Engineer: The target is A-type ATP synthase subunit F, and the site mixes hydrophobic strands and helices with charged side chains. How does a small binder cover the greasy surface while accommodating the charges?

The target sequence is: MKIVVVGDRDMINGFQLAGIKDSYEAEDPWKMKEILNEIKYMKDVAIVIISRRMAREIRDYINEWKKEKGIYPIILEIPDKKEVEVEDPMRSLVKRAIGIDILKR

The starting 82-residue minibinder is: SLSSEVKALLKLLRENGIYDDEAIDQISDVLNKVDNRLKLPGDDDDSDEISETIVYGIALYAAEDGDAPEEVVEFARERAAQ

A model of the two together, with the target as the first chain:
Amino acid sequence: MKIVVVGDRDMINGFQLAGIKDSYEAEDPWKMKEILNEIKYMKDVAIVIISRRMAREIRDYINEWKKEKGIYPIILEIPDKKEVEVEDPMRSLVKRAIGIDILKR
Amino acid sequence: SLSSEVKALLKLLRENGIYDDEAIDQISDVLNKVDNRLKLPGDDDDSDEISETIVYGIALYAAEDGDAPEEVVEFARERAAQ
Repeated sequence: MKIVVVGDRDMINGFQLAGIKDSYEAEDPWKMKEILNEIKYMKDVAIVIISRRMAREIRDYINEWKKEKGIYPIILEIPDKKEVEVEDPMRSLVKRAIGIDILKR
Repeated sequence: SLSSEVKALLKLLRENGIYDDEAIDQISDVLNKVDNRLKLPGDDDDSDEISETIVYGIALYAAEDGDAPEEVVEFARERAAQ
């Protein structure tokens, strides 16, 4: 029985520390699609954890993949840190403004 | 249903703004599916271990840059000690 992770390096690092060995780096949605195509042929995959940011870019592919695979594996979409920064741009602007003021000394 | 430890971590992630409500709801829904509907190879209580491994990975990912609240870091450290 396997858990597979597909995401950027930071996401992969976090889940590898939890003991998930089947982790694959994808920096963009095209690469994620390529990896998901290979996961179709893996045996005993129960769950595939993927970057929500990238999954949004390939929603039609994810929907087709789910129809083709049936119940297993279950896809879990996790926000990556790049998505969190985009969704809360006001926090990012405040952080940068504070950091810039400190650096201007 | 999800263990009390998992629910506490998800609450911490939400309350500290690490994940939005949509993400927390999706994570909870998937983990409940694992717990209630999915029979995995290996059977028994495999679903609880899978759910905890996923949540542990989420906690470690959230703690990776050192911006995570101390409570999230502490959860990840305790699981690593087991």

Analyst: We can compare each variant with the parent sequence, meaning the best design so far. All structures and outcomes here are computed predictions, unverified by measurement.

Engineer: If we make G17M and I54T, do we lose affinity?

Analyst: Yes, predicted affinity falls sharply, and no reliable binding mode emerges. The binder's loop residue Gly17 only grazes target Arg91, while Ile54 in helix 3 rests against target Ile47 and Ile49. Polar threonine probably suits that patch poorly, though either substitution could be responsible.

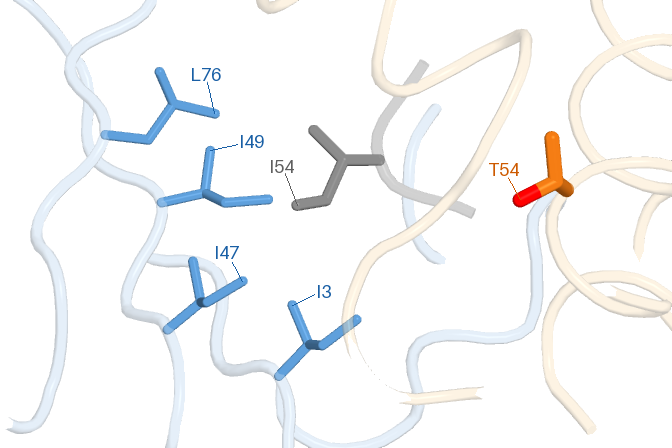
I54T overlaid on the parent pose, with the old side chain gray, the new one orange, and target Ile3, Ile47, Ile49 and Leu76 blue. The close-ups each come from a single predicted structure, whose polar contacts are dashed; only those that persist from model to model count as bonds in the text.

Engineer: What do V30I, L38I and L60M do to affinity?

Analyst: They reduce it, in the prediction. Binder positions 30 and 60 keep their partners, but Ile38 in helix 2 only brushes target Tyr72, against which leucine packs. That looser fit may explain the loss, although it is not isolated.

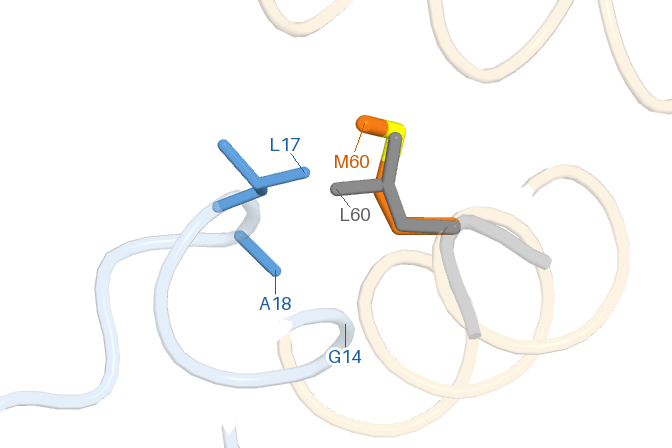
L60M beside target Gly14, Leu17 and Ala18.

Engineer: Does E22Q reduce binding?

Analyst: Yes, it reduces predicted binding. Glu22 in binder helix 2 lies just within reach of target Arg52 and Arg56, whereas glutamine makes no lasting contact. The binder shifts, and its Asp20 loses a salt bridge to Arg52. Negative charge may help position this region.

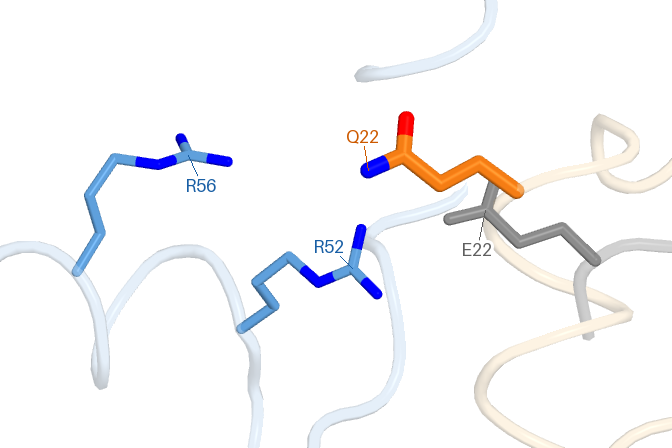
E22Q with target Arg52 and Arg56.

Engineer: Is E64R expected to enhance or reduce affinity?

Analyst: It is expected to do neither. Glu64 in binder helix 3 sits near the like charge of target Asp10, and arginine forms a salt bridge there instead. The contacts do not explain why that brings no gain. The parent sequence stays.

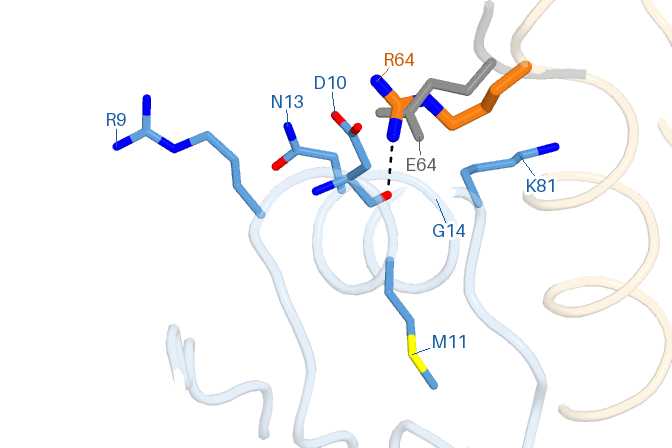
E64R with target Asp10, Gly14 and Lys81.

Engineer: Can D43R with E64M be regarded as beneficial for engaging the target?

Analyst: Yes, the pair is predicted to be beneficial and joins the parent sequence. Binder loop position 43 has no stable contact before or after. Met64 removes the charge near target Asp10 and makes a backbone hydrogen bond to target Lys81. Elsewhere, binder Leu9 and Tyr56 gain target Ile98, and binder Ile18 gains target Met90. Neither substitution earns sole credit, and E64R suggests that relieving repulsion is not sufficient.

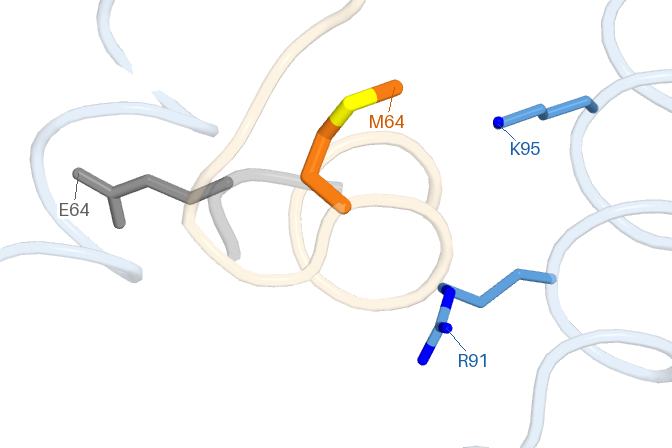
E64M with target Arg91 and Lys95, the old binder overlaid on the new pose.

Engineer: If we make L60P, do we lose affinity?

Analyst: Yes, modelled affinity falls steeply. Proline keeps leucine's contacts with target Gly14, Leu17 and Ala18, but the binder moves and loses packing against target Met90 and Ile98. Lacking a backbone amide hydrogen, proline probably distorts helix 3.

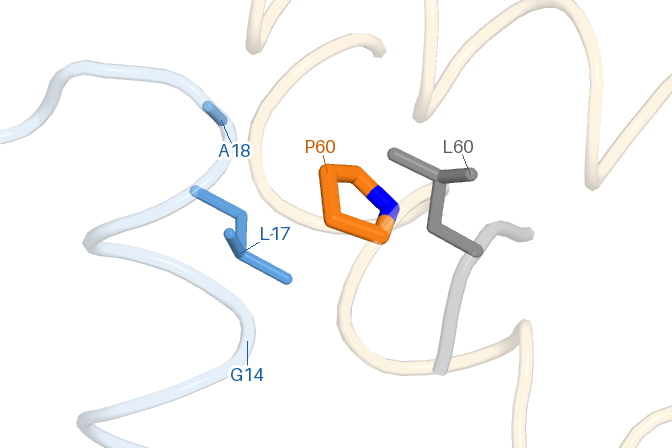
L60P with target Gly14, Leu17 and Ala18, the old binder overlaid on the new pose.

Engineer: What do K33R and I54V do to affinity?

Analyst: They leave predicted affinity about the same and are not kept. Arg33 in binder helix 2 lies against target Ile74, which lysine only skims. Binder Val54 trades target Ile47 for Ile3 and Ile49, so a smaller hydrophobic residue seems tolerable in this combination.

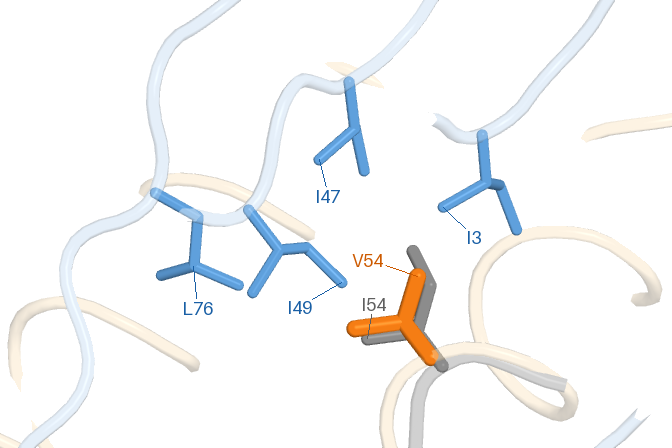
I54V among target Ile3, Ile47, Ile49 and Leu76.

Engineer: Do L13P and Y19P reduce binding?

Analyst: Yes, predicted binding drops greatly, with no dependable placement of the binder. In the parent sequence, Leu13 in helix 1 grazes target Val94, and loop residue Tyr19 covers target Pro79. Breaking the helix, constraining the loop or losing the aromatic ring could each contribute.

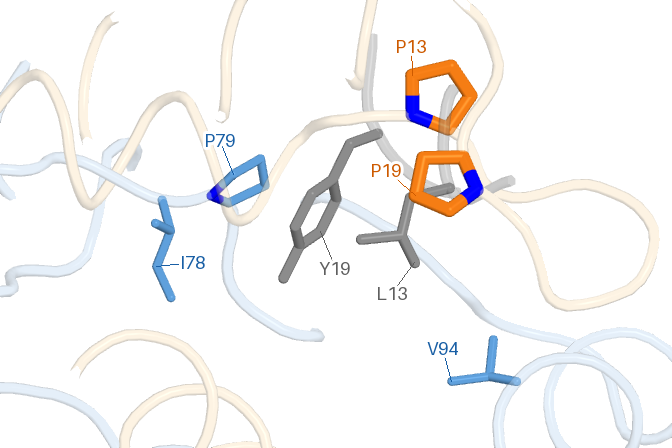
L13P and Y19P overlaid on the parent pose, with target Ile78, Pro79 and Val94.

Engineer: Are I18T and D20E expected to enhance or reduce affinity?

Analyst: They are expected to reduce it. In this binder loop, Thr18 gives up isoleucine's packing against target Val86 and Met90, and Glu20 loses aspartate's salt bridge to target Arg52 as the pose changes. Either loss may matter. Keeping a charge does not guarantee keeping its partner.

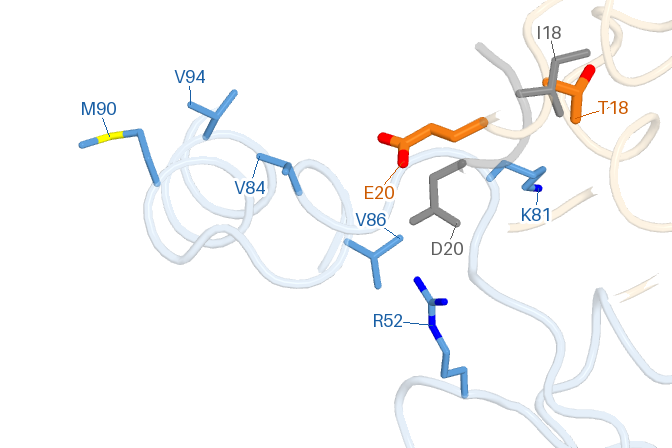
I18T and D20E with target Arg52, Lys81, Val86 and Met90.

Engineer: Can I54L be regarded as beneficial?

Analyst: Yes, it benefits predicted binding and is carried forward. Leucine meets target Ile49 and Leu76, where isoleucine meets Ile47. The binder resettles, bringing its Tyr19 onto target Ile78 and its Val30 onto target Ile47, while shedding contacts with target Met90 and Ile98. Branching farther from the backbone may fit these strands better.

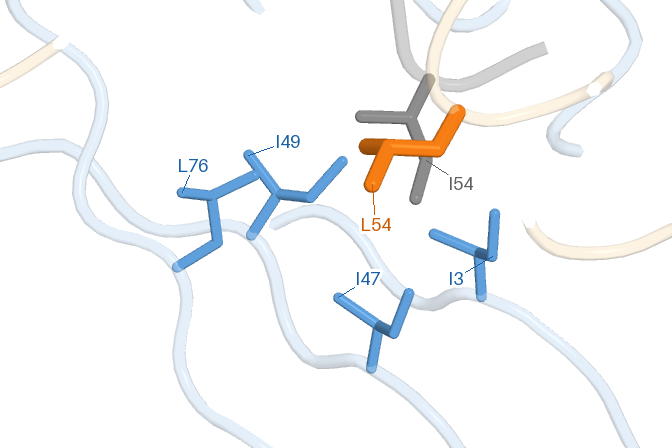
I54L among target Ile3, Ile47, Ile49 and Leu76.

Engineer: If we make I18L, do we lose affinity?

Analyst: No, computed affinity holds, and the parent sequence is unchanged. Binder Ile18 now has no stable partner, while leucine reaches target Val86, Met90 and Val94. The pose shifts and binder Ile50 leaves target Ile47, perhaps offsetting the added packing.

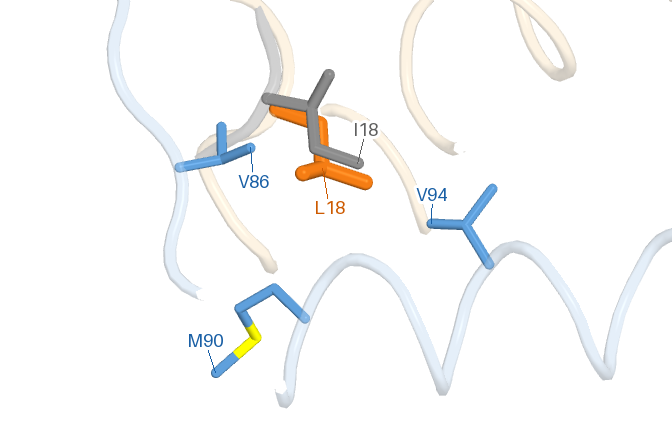
I18L with target Val86, Met90 and Val94, the old binder overlaid on the new pose.

Engineer: What do A23Y and M64N do to affinity?

Analyst: They greatly reduce predicted affinity, leaving no trustworthy pose. Ala23 in binder helix 2 sits against target Pro79, where tyrosine may be too bulky. Asparagine also replaces a methionine that now lies against target Asp10 and Gly14, so the cause is uncertain.

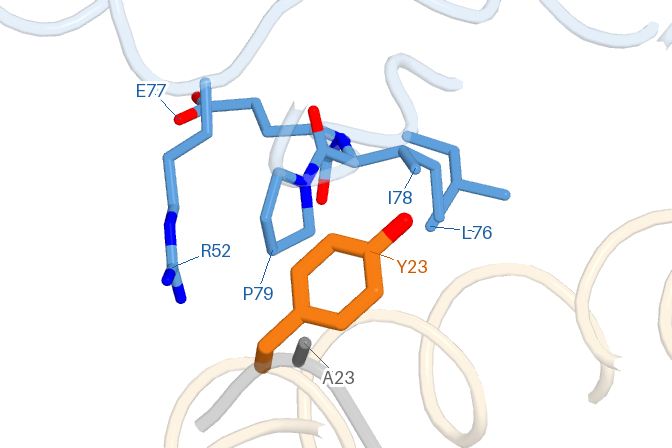
A23Y overlaid on the parent pose, with target Arg52, Glu77 and Pro79.

Engineer: Do V34L and L54K reduce binding?

Analyst: Yes, modelled binding is far weaker, and no convincing complex forms. Val34 in binder helix 2 contacts target Ile47, and binder Leu54 contacts target Ile49 and Leu76. Burying lysine's charge there is probably costly, although the larger Leu34 could also crowd the interface.

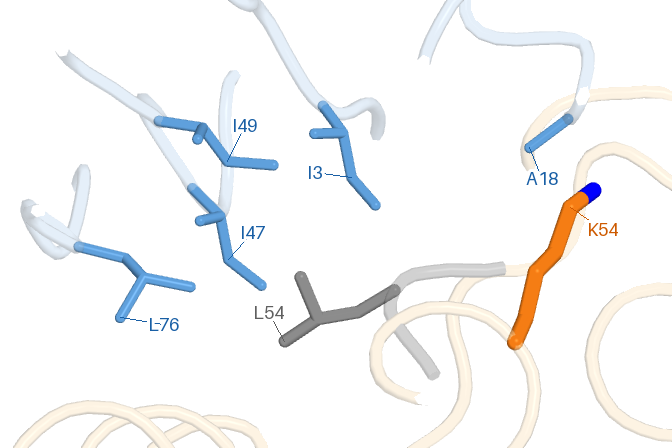
L54K overlaid on the parent pose, with target Ile47, Ile49 and Leu76.

Engineer: Are L60I and Y61F expected to enhance or reduce affinity?

Analyst: They are expected to do neither, and the variant is set aside. In binder helix 3, Ile60 keeps target Leu17 and Ala18 and adds Gly14. Phe61 retains most of tyrosine's partners, including target Met11, Phe15 and Ile78, suggesting that the ring matters more than the hydroxyl.

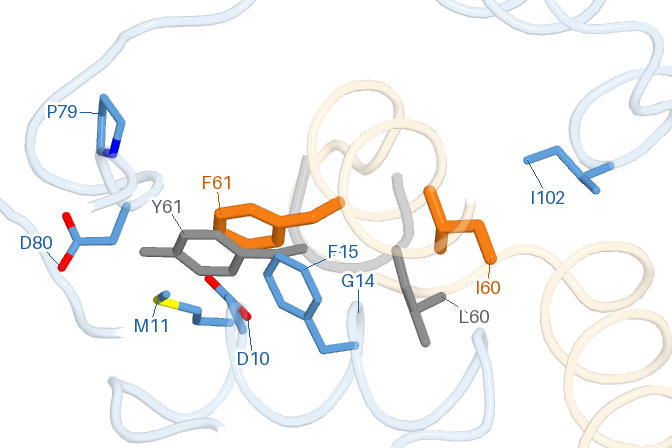
L60I and Y61F with target Asp10, Met11, Gly14 and Phe15, the old binder overlaid on the new pose.

Engineer: Can P41E, E49R and L60I together be regarded as beneficial?

Analyst: Yes, they improve predicted binding and enter the parent sequence. Binder Pro41 and Glu49 have no lasting target contacts. Now Glu41 in helix 2 touches and hydrogen-bonds to target Tyr72, and Arg49 in helix 3 hydrogen-bonds to the backbone of target Met1. Binder Ile60 again adds target Gly14, and binder Arg77 gains a bond to the backbone of target Ile102. The polar contacts plausibly help, but no substitution is isolated.

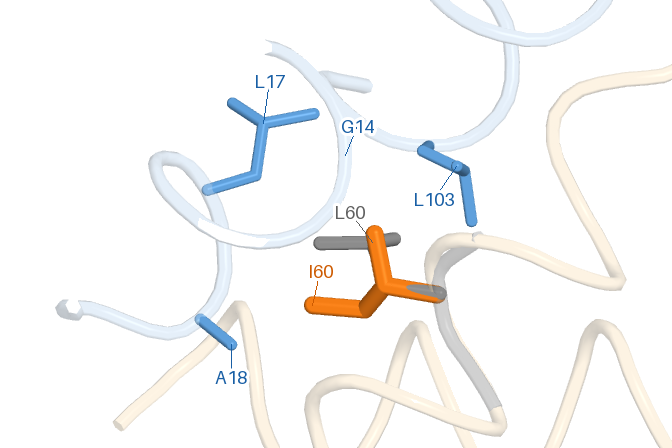
L60I with target Gly14, Leu17, Ala18 and Leu103, the old binder overlaid on the new pose.

Engineer: If we make A23V, do we lose affinity?

Analyst: Yes, predicted affinity falls. Valine still meets target Pro79, but binder Arg43, Ile50 and Arg77 lose their contacts with target Met1, Ile47 and Ile102, respectively. As with A23Y, added bulk may disturb a close fit.

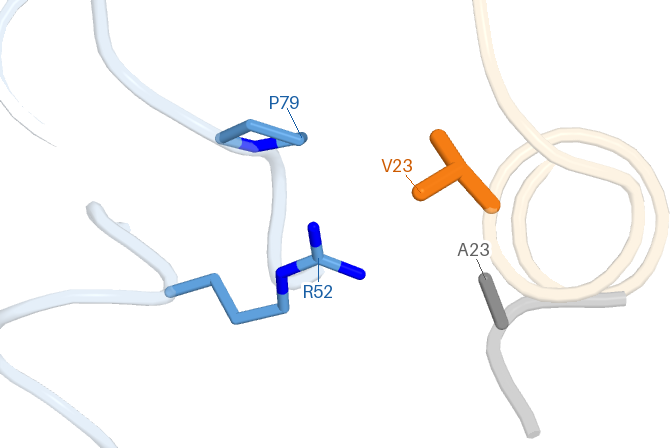
A23V with target Arg52 and Pro79.

Engineer: Which design is best overall?

Analyst: The one carrying P41E, D43R, E49R, I54L, L60I and E64M. It is predicted to bind far better than the start, with a confidently modelled interface.

Its sequence is: SLSSEVKALLKLLRENGIYDDEAIDQISDVLNKVDNRLKLEGRDDDSDRISETLVYGIAIYAAMDGDAPEEVVEFARERAAQ

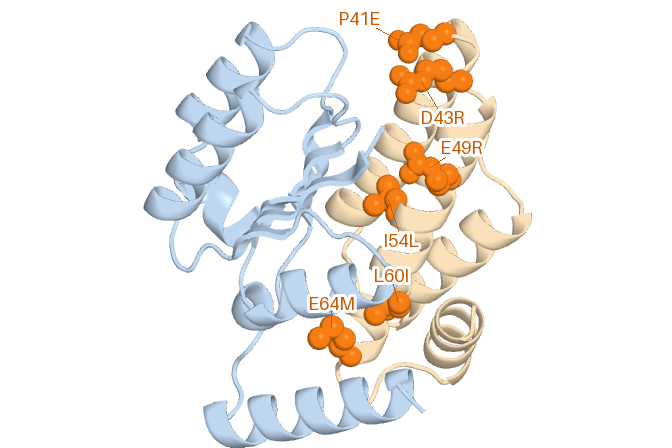
The final complex, with the target pale blue, the binder pale orange and side chains that differ from the start as orange spheres.

Engineer: What does this target want from a binder?

Analyst: The predictions favor a hydrophobic face built from helices 2 and 3. Binder Val30, Val34, Ile50 and Leu54 cover the target's strands, with leucine preferred to isoleucine at 54. An aliphatic residue at 60 and an aromatic ring at 61 cover the target helix spanning Met11 to Ala18, and a small alanine at 23 suits target Pro79.

Around that face, they favor binder Asp20 and Glu22 near the target's arginines. The best design also has Met64, and hydrogen-bonding side chains at 41 and 49, though these arrive in combinations. The predictions argue against bulk at 23, neutralizing 22 and proline at 60. Less directly, paired substitutions warn against polar or charged residues at 54 and prolines at 13 and 19.